Nanobody variants against yeast YDR262W

The starting nanobody covers a mixed surface of YDR262W, a FAS1 domain-containing protein from Saccharomyces cerevisiae: strands bearing leucines and basic side chains, and a helical region with acidic and hydrophobic ones. All structures and outcomes here are computational predictions, not measurements, and real binding may differ.

Target sequence: KNVVNLITFKDSNGKLHKRLAPEEIPPRLHNSQVNSYPLGYKGMRDFSRPAVNLDDILGTQQRKQQEFLAELSPLSLESKLSLVNEVQIFASYVRNDVETYNKVSDPNEDLIIIAPTNRAVSQLTLKPWQFPNNIDKLESDGATEKELDTAIQENISKFVRSHIVVYNDDKNSYKKVSPGCTLLQSIDFTESKKSDSETGGDILLKKEGEVYYVASSRDEKFHAVESIENGSNGVILMVDFTLVGP

Starting binder: AVQLQASGGGFVQPGGSLRLSCAASGRLFSRFAMGWFRQAPGKEREFVSAISSSGGSTAYADSVKGRFTISRDNSKNTVYLQMNSLRAEDTATYYCAKDLFAEDYYYFDDWGQGTQVTVSS

Computed backbone of the complex, before any changes:
Amino acid sequence: KNVVNLITFKDSNGKLHKRLAPEEIPPRLHNSQVNSYPLGYKGMRDFSRPAVNLDDILGTQQRKQQEFLAELSPLSLESKLSLVNEVQIFASYVRNDVETYNKVSDPNEDLIIIAPTNRAVSQLTLKPWQFPNNIDKLESDGATEKELDTAIQENISKFVRSHIVVYNDDKNSYKKVSPGCTLLQSIDFTESKKSDSETGGDILLKKEGEVYYVASSRDEKFHAVESIENGSNGVILMVDFTLVGP
Amino acid sequence: AVQLQASGGGFVQPGGSLRLSCAASGRLFSRFAMGWFRQAPGKEREFVSAISSSGGSTAYADSVKGRFTISRDNSKNTVYLQMNSLRAEDTATYYCAKDLFAEDYYYFDDWGQGTQVTVSS
């Protein structure tokens, strides 16, 4: 009998949770099989693409070029999300949104992923698939199976896309508010625009001292970025809160 | 709301067998990954087994591999745990739990009532 792999993570109460590996082998298995070196050293094709530089986005001091190059990683953000134990719930939701998963895997993208920790997602009073469409109410009101599936997928997509910013040369993806504070547009914000003339954003990024902070533009409650993971196609900012909630 | 009802526990001698069932209400059962957990007195709840929403993937704790089999019947909204070669160490309250679209993860916060399994000579 086949036993599939489990991945273990802890919630905010210290309870252990497990997930099943996908029924199909992920595309990146090819890289694992071919590459015997440490994952952060080799395996990527295009080191000439610059990583996302947060200080450039903020309009603050530049990092030294040597330090910048030393932080480049051959692994895509898709690979990094799969390896960071603290964000596995969020990573699972990303895999359930095909368009977003394709961007996270695309070596030609530059992304900023603001990844909520397992703790942050676990503290939500409703799971990301349950809001903003009220799934329990739709089911009790007699919604068809297809209507429920559509509403659930819309919830998942909105949650995931509210946490990801496309940076590539898209001057509309961010706007400096003040020195050291920048307004960013998530994929969800960009897709909800009524016109190209509409400005603003849904995410605030700032730096105070040596620490980066993120807030929703709606409440401006800043939370420290707990860690930063560089990938070949962008950066992951790990945070202990969600940018959208019920 | 979906409700989970575990049943099928009881007293059994070492080496015996039991089959646990967990019935769910609602039309989303085929979207849920399902899991079994157990808790003995004075111990933390531990993972036993899980099955994907389609039934195509299963997982087992090392302590039960080869003895326990998880299965599901989506037409009856039920998940099963077939427990063979039972040992005294398997004595616990067994709980079922669910998560929607959980092919990749479990977050179990709806545990329902458990069912007692006692293995004693």

Numbering is sequential along each chain, not an antibody scheme. Each candidate is made from, and compared with, the best design so far, called the parent.

Candidate 1. A59V/F108L is predicted to bind worse than the parent and is dropped. Binder Ala59, in CDR2, rests against target Leu6, while Phe108, in CDR3, has no steady partner. Valine adds branching and leucine removes an aromatic ring, but the variant cannot be placed reliably, and neither mutation can be singled out.

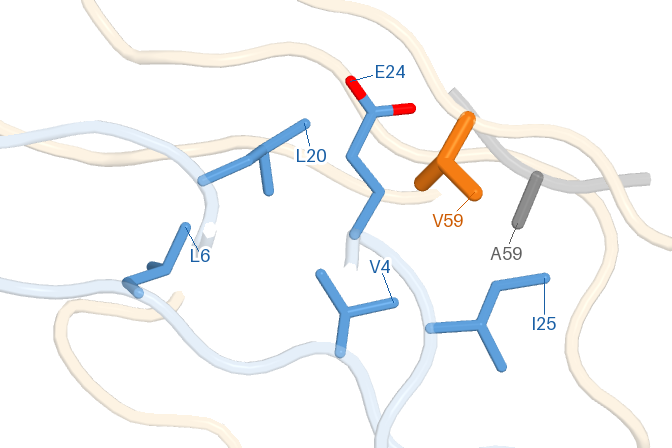
A59V near target Val4, Leu6 and Leu20, with the old side chain gray, the new one orange and target residues blue. Only one of the repeated predictions is pictured each time, with dashes for its possible hydrogen bonds; the text counts only contacts that most of the models share.

Candidate 2. Under S57Y/Y105N, predicted affinity hardly moves, and the parent stays. In CDR2, Ser57 only grazes target Val4, Leu20, Ala21 and Glu23; in CDR3, Tyr105 lies against target Arg19. The variant's placement is uncertain, so contacts do not explain the tie.

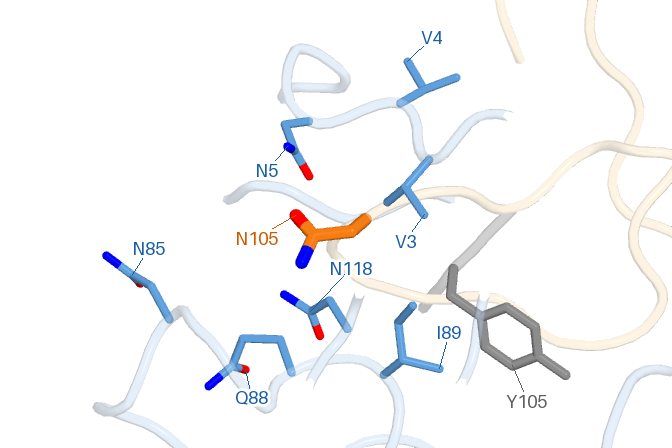
Y105N near target Asn5, Gln88 and Ile89, with the old binder laid onto the new pose.

Candidate 3. One would expect L28I/Y105S to bind more tightly than the parent, and both mutations are carried forward. In CDR1, Ile28 keeps leucine's contact with target Leu148 and adds Ile152. Binder Ser105 gives up tyrosine's packing on target Arg19 and just brushes Ile25, Gln88 and Ser92. A better hydrophobic fit may help, but the binder also adopts a different pose, and neither mutation is tested alone.

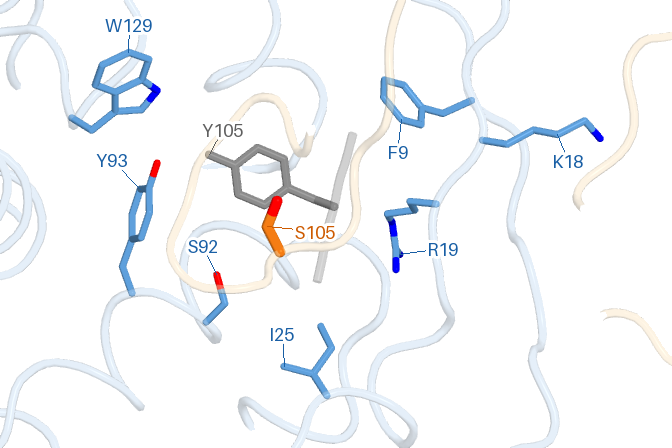
Y105S with target Arg19, Ile25 and Ser92.

Candidate 4. Introducing Y107S sharply lowers predicted affinity, so the parent is kept. In CDR3, Tyr107 sits against target Phe9, Arg19, Ile89 and Asn118, hydrogen bonding to Arg19 and Asn118. Serine is probably too short to fill that site in this pose, and no dependable complex emerges.

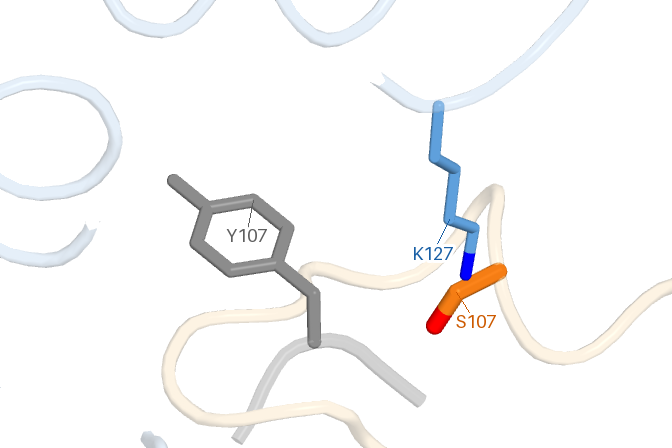
Y107S near target Lys127, with the old binder superimposed on the new pose.

Candidate 5. Modelled binding by F108L trails far behind that of the parent, which stays. The backbone of binder Phe108 hydrogen bonds to that of target Lys18, whereas the variant has no clear pose. Leucine could make the same bond, so this contact does not explain the loss; the ring may help shape the loop.

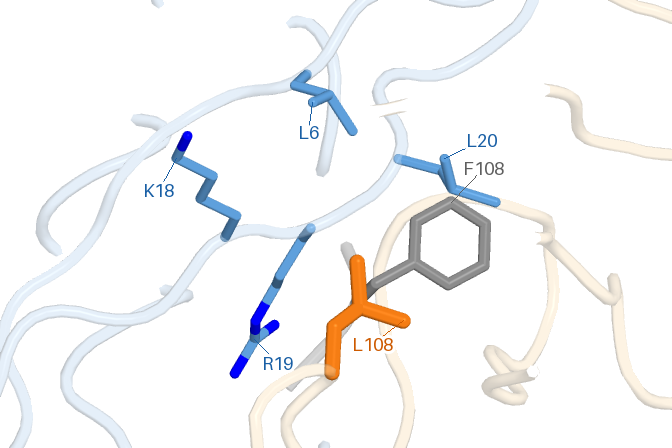
F108L with target Leu6, Lys18, Arg19 and Leu20.

Candidate 6. Taken on its own, Y106D is predicted to strongly disfavor binding and is discarded. In CDR3, Tyr106 leans on target Ile25. A short, charged aspartate is plausibly a poor partner for that hydrophobic side chain, though the variant's own contacts are unresolved.

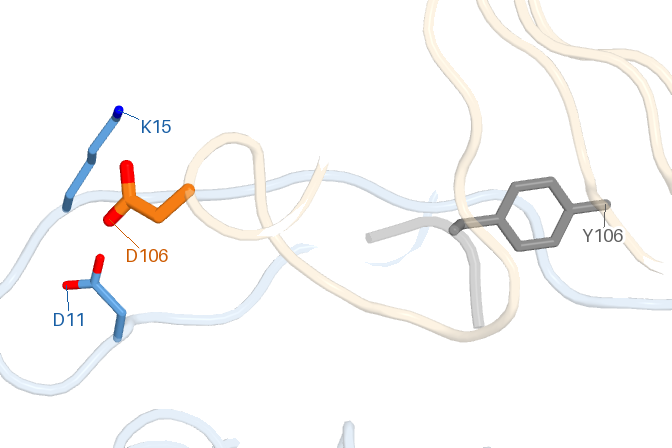
Y106D near target Asp11 and Lys15, with the old binder overlaid on the new pose.

Candidate 7. Against the parent, E103S is computed to bind far better, and it is adopted. In CDR3, Glu103 forms a salt bridge with target Arg28 and touches Tyr93, Asn96 and Ile156. Ser103 instead hydrogen bonds to target Ser92 and nestles against Ser92 and Tyr93. A small polar group seems to fit this helix well enough to outweigh the lost charge pair.

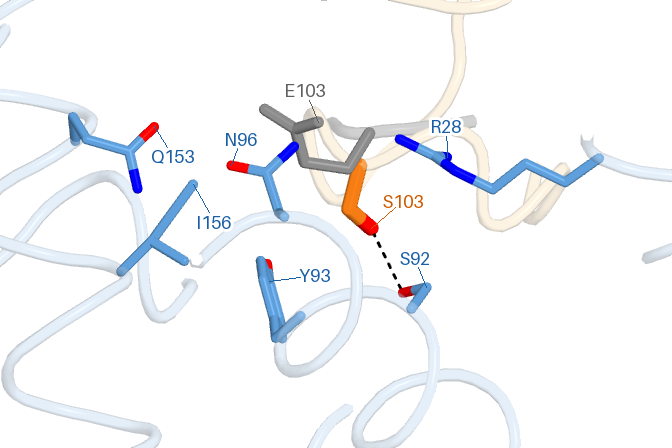
E103S with target Arg28, Ser92, Tyr93 and Asn96.

Candidate 8. Under Y106V/D109Q/D110E, all in CDR3, predicted affinity falls steeply, and the parent stays. Binder residue 106 trades packing on target Ile25 and Pro26 for contact with Lys18 and a backbone hydrogen bond with Leu6. Binder residue 109 loses its salt bridge to target Lys15, instead touching Val3 and Ser122 and bonding to the latter's backbone. Binder residue 110 remains unengaged. The pose shifts, and despite some gains elsewhere, binder Arg31 loses hydrogen bonds to target Asp149 and Gln153, and binder Phe101 no longer packs against target Tyr93. These losses may outweigh the new contacts.

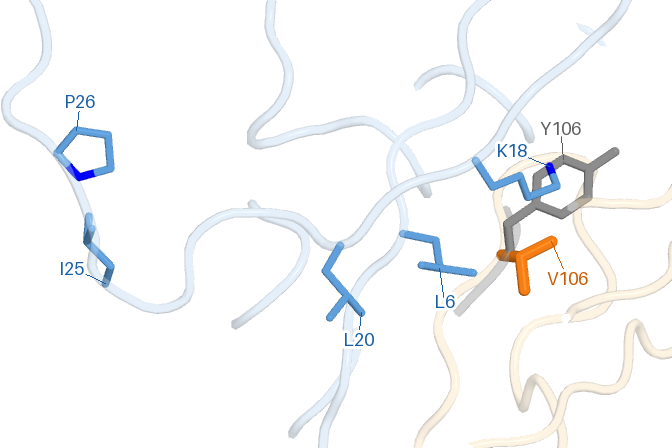
Y106V with target Leu6, Lys18, Ile25 and Pro26.

Candidate 9. R27E/F108Q/D110A is expected to bind much more weakly than the parent and is set aside. In CDR1, Arg27 hydrogen bonds with target Glu139 and Ala143 and touches Leu148. Binder Phe108 pairs with the backbone of target Lys18, and binder Asp110 has no lasting contact. Glutamate may be repelled near target Glu139, but with simultaneous mutations and no trustworthy pose, the cause stays open.

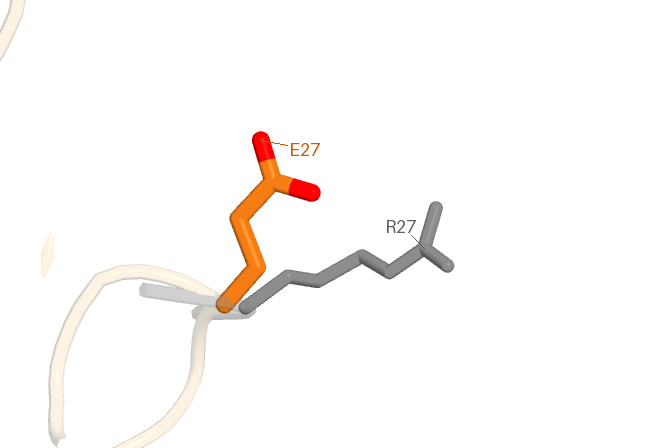
R27E, with the old binder laid onto the new pose and no target residue close enough to draw.

Candidate 10. Introducing A59Y/F101Y/D110Y raises predicted affinity, and this variant becomes the parent. Binder residue 59 moves from target Pro26 to Lys18. In CDR3, Tyr101 keeps phenylalanine's contacts with target Ile89, Tyr93, Val121 and Lys127, exchanging Ser122 for Pro128. Binder Tyr110, unlike the unengaged aspartate, lies on target Val4 and makes a backbone hydrogen bond with Asn2. Added aromatic surface along the target's strands may help, though the gain belongs to the set.

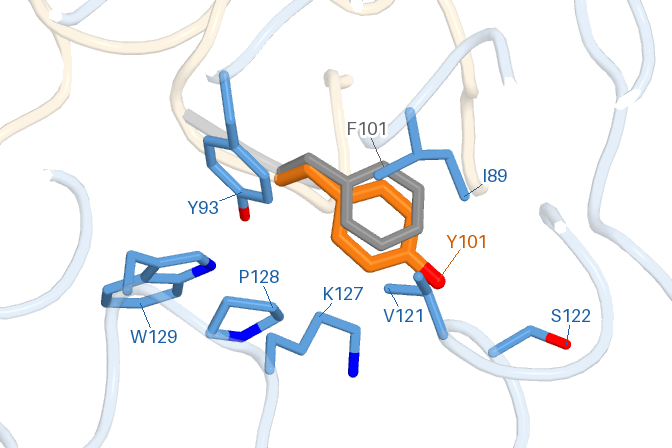
F101Y among target Ile89, Tyr93, Val121, Lys127 and Pro128.

Candidate 11. Predicted binding by Y59Q/Y106Q/Y107K falls far short of the parent's, and none of these mutations is kept. In the parent, binder Tyr59 and Tyr106 both touch target Lys18, and Tyr106 also packs and pairs backbones with target Leu6. Binder Tyr107 now meets target Asn5, Gln88, Ile89 and Asn118. Flexible polar replacements probably sacrifice packing, although the variant cannot be positioned with confidence.

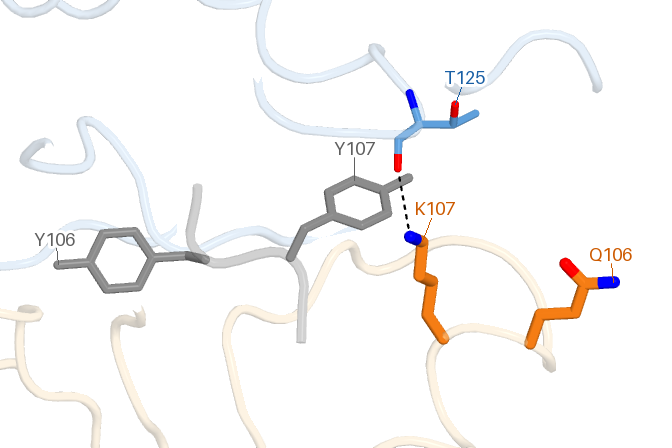
Y107K and Y106Q near target Thr125, with the old binder superimposed on the new pose.

Candidate 12. Taken on its own in this parent, Y107S appears neutral for predicted binding and is not carried forward. Binder Ser107 replaces the ring's packing with a hydrogen bond to target Asn5. Binder Ser103, Ser105 and Phe108 gain contacts with target Asn96, Ile89 and Val4, respectively, while CDR1 loses a hydrogen bond to target Glu139 and packing on Trp129. The contrast with candidate 4 suggests that the ring's value depends on its surroundings, and that here the loop can compensate.

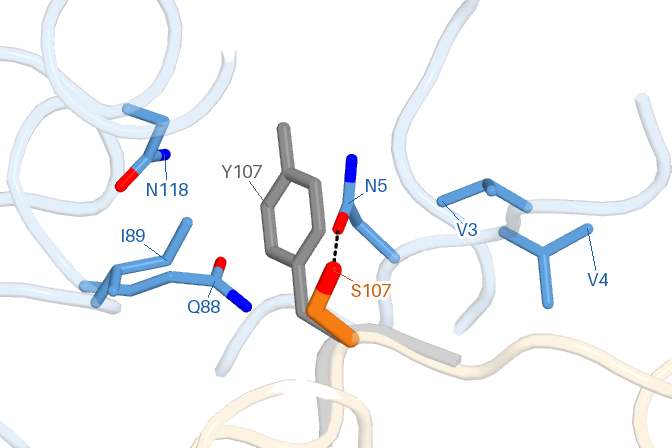
Y107S with target Asn5, Gln88, Ile89 and Asn118.

Candidate 13. Against the parent, Y59A/F108K is computed to bind far worse, and it is dropped. Binder Tyr59 rests on target Lys18, while binder Phe108 covers target Leu6 and pairs with the backbone of Val4. No reliable pose results. Alanine may forfeit packing and lysine may bring charge onto a hydrophobic strand, but their shares cannot be separated.

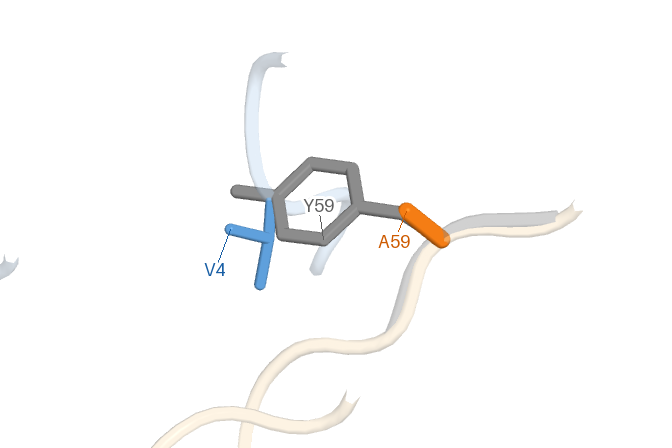
Y59A near target Val4, with the old binder overlaid on the new pose.

Candidate 14. Under R27Y/Y101L, modelled affinity drops sharply, and the parent stands. Binder Arg27 forms a salt bridge with target Glu145 and contacts Glu139 and Leu148, while binder Tyr101 occupies the site around target Tyr93. Losing the charge, the broad ring or both could be responsible; the variant's geometry is too uncertain to tell.

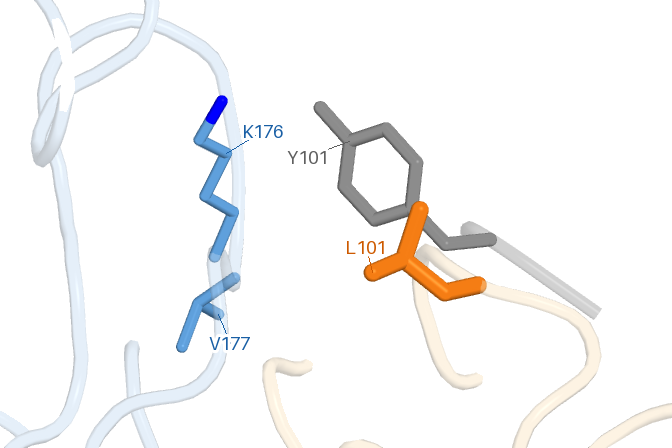
Y101L near target Lys176 and Val177, with the old binder laid onto the new pose.

The best design overall is candidate 10, which carries L28I/A59Y/F101Y/E103S/Y105S/D110Y and is predicted to bind far better than the start.

Final binder: AVQLQASGGGFVQPGGSLRLSCAASGRIFSRFAMGWFRQAPGKEREFVSAISSSGGSTYYADSVKGRFTISRDNSKNTVYLQMNSLRAEDTATYYCAKDLYASDSYYFDYWGQGTQVTVSS

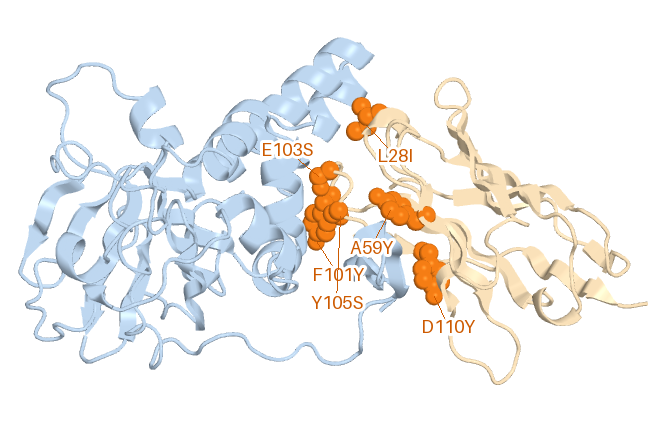
The whole final complex, with the target pale blue, the binder pale orange and side chains that differ from the start as orange spheres.

The predictions favor a binder that spans the target's helices and strands. In CDR1, they favor arginines at 27 and 31 facing target Glu145 and Asp149, with hydrophobic Ile28 against target Trp129, Leu148 and Ile152. In CDR3, they favor an aromatic ring at 101 and a small polar residue at 103 beside target Ser92 and Tyr93; E103S is the only gain traced to a single mutation. Binder Tyr106, Phe108 and Tyr110 pair with the target backbone at Leu6, Val4 and Asn2, while framework Phe37 and Phe47 cover target Leu6 and Leu20. Support for binder Ile28, Tyr59, Tyr101, Ser105 and Tyr110 comes only from combined mutations.

The predictions argue against glutamate at binder position 103 and against removing the rings at 106 and 108, and less directly against losing the charge at 27 or the rings at 59 and 101. Position 107 tolerates serine in only one of the backgrounds tried, so a mutation is worth reassessing whenever the surrounding contacts change.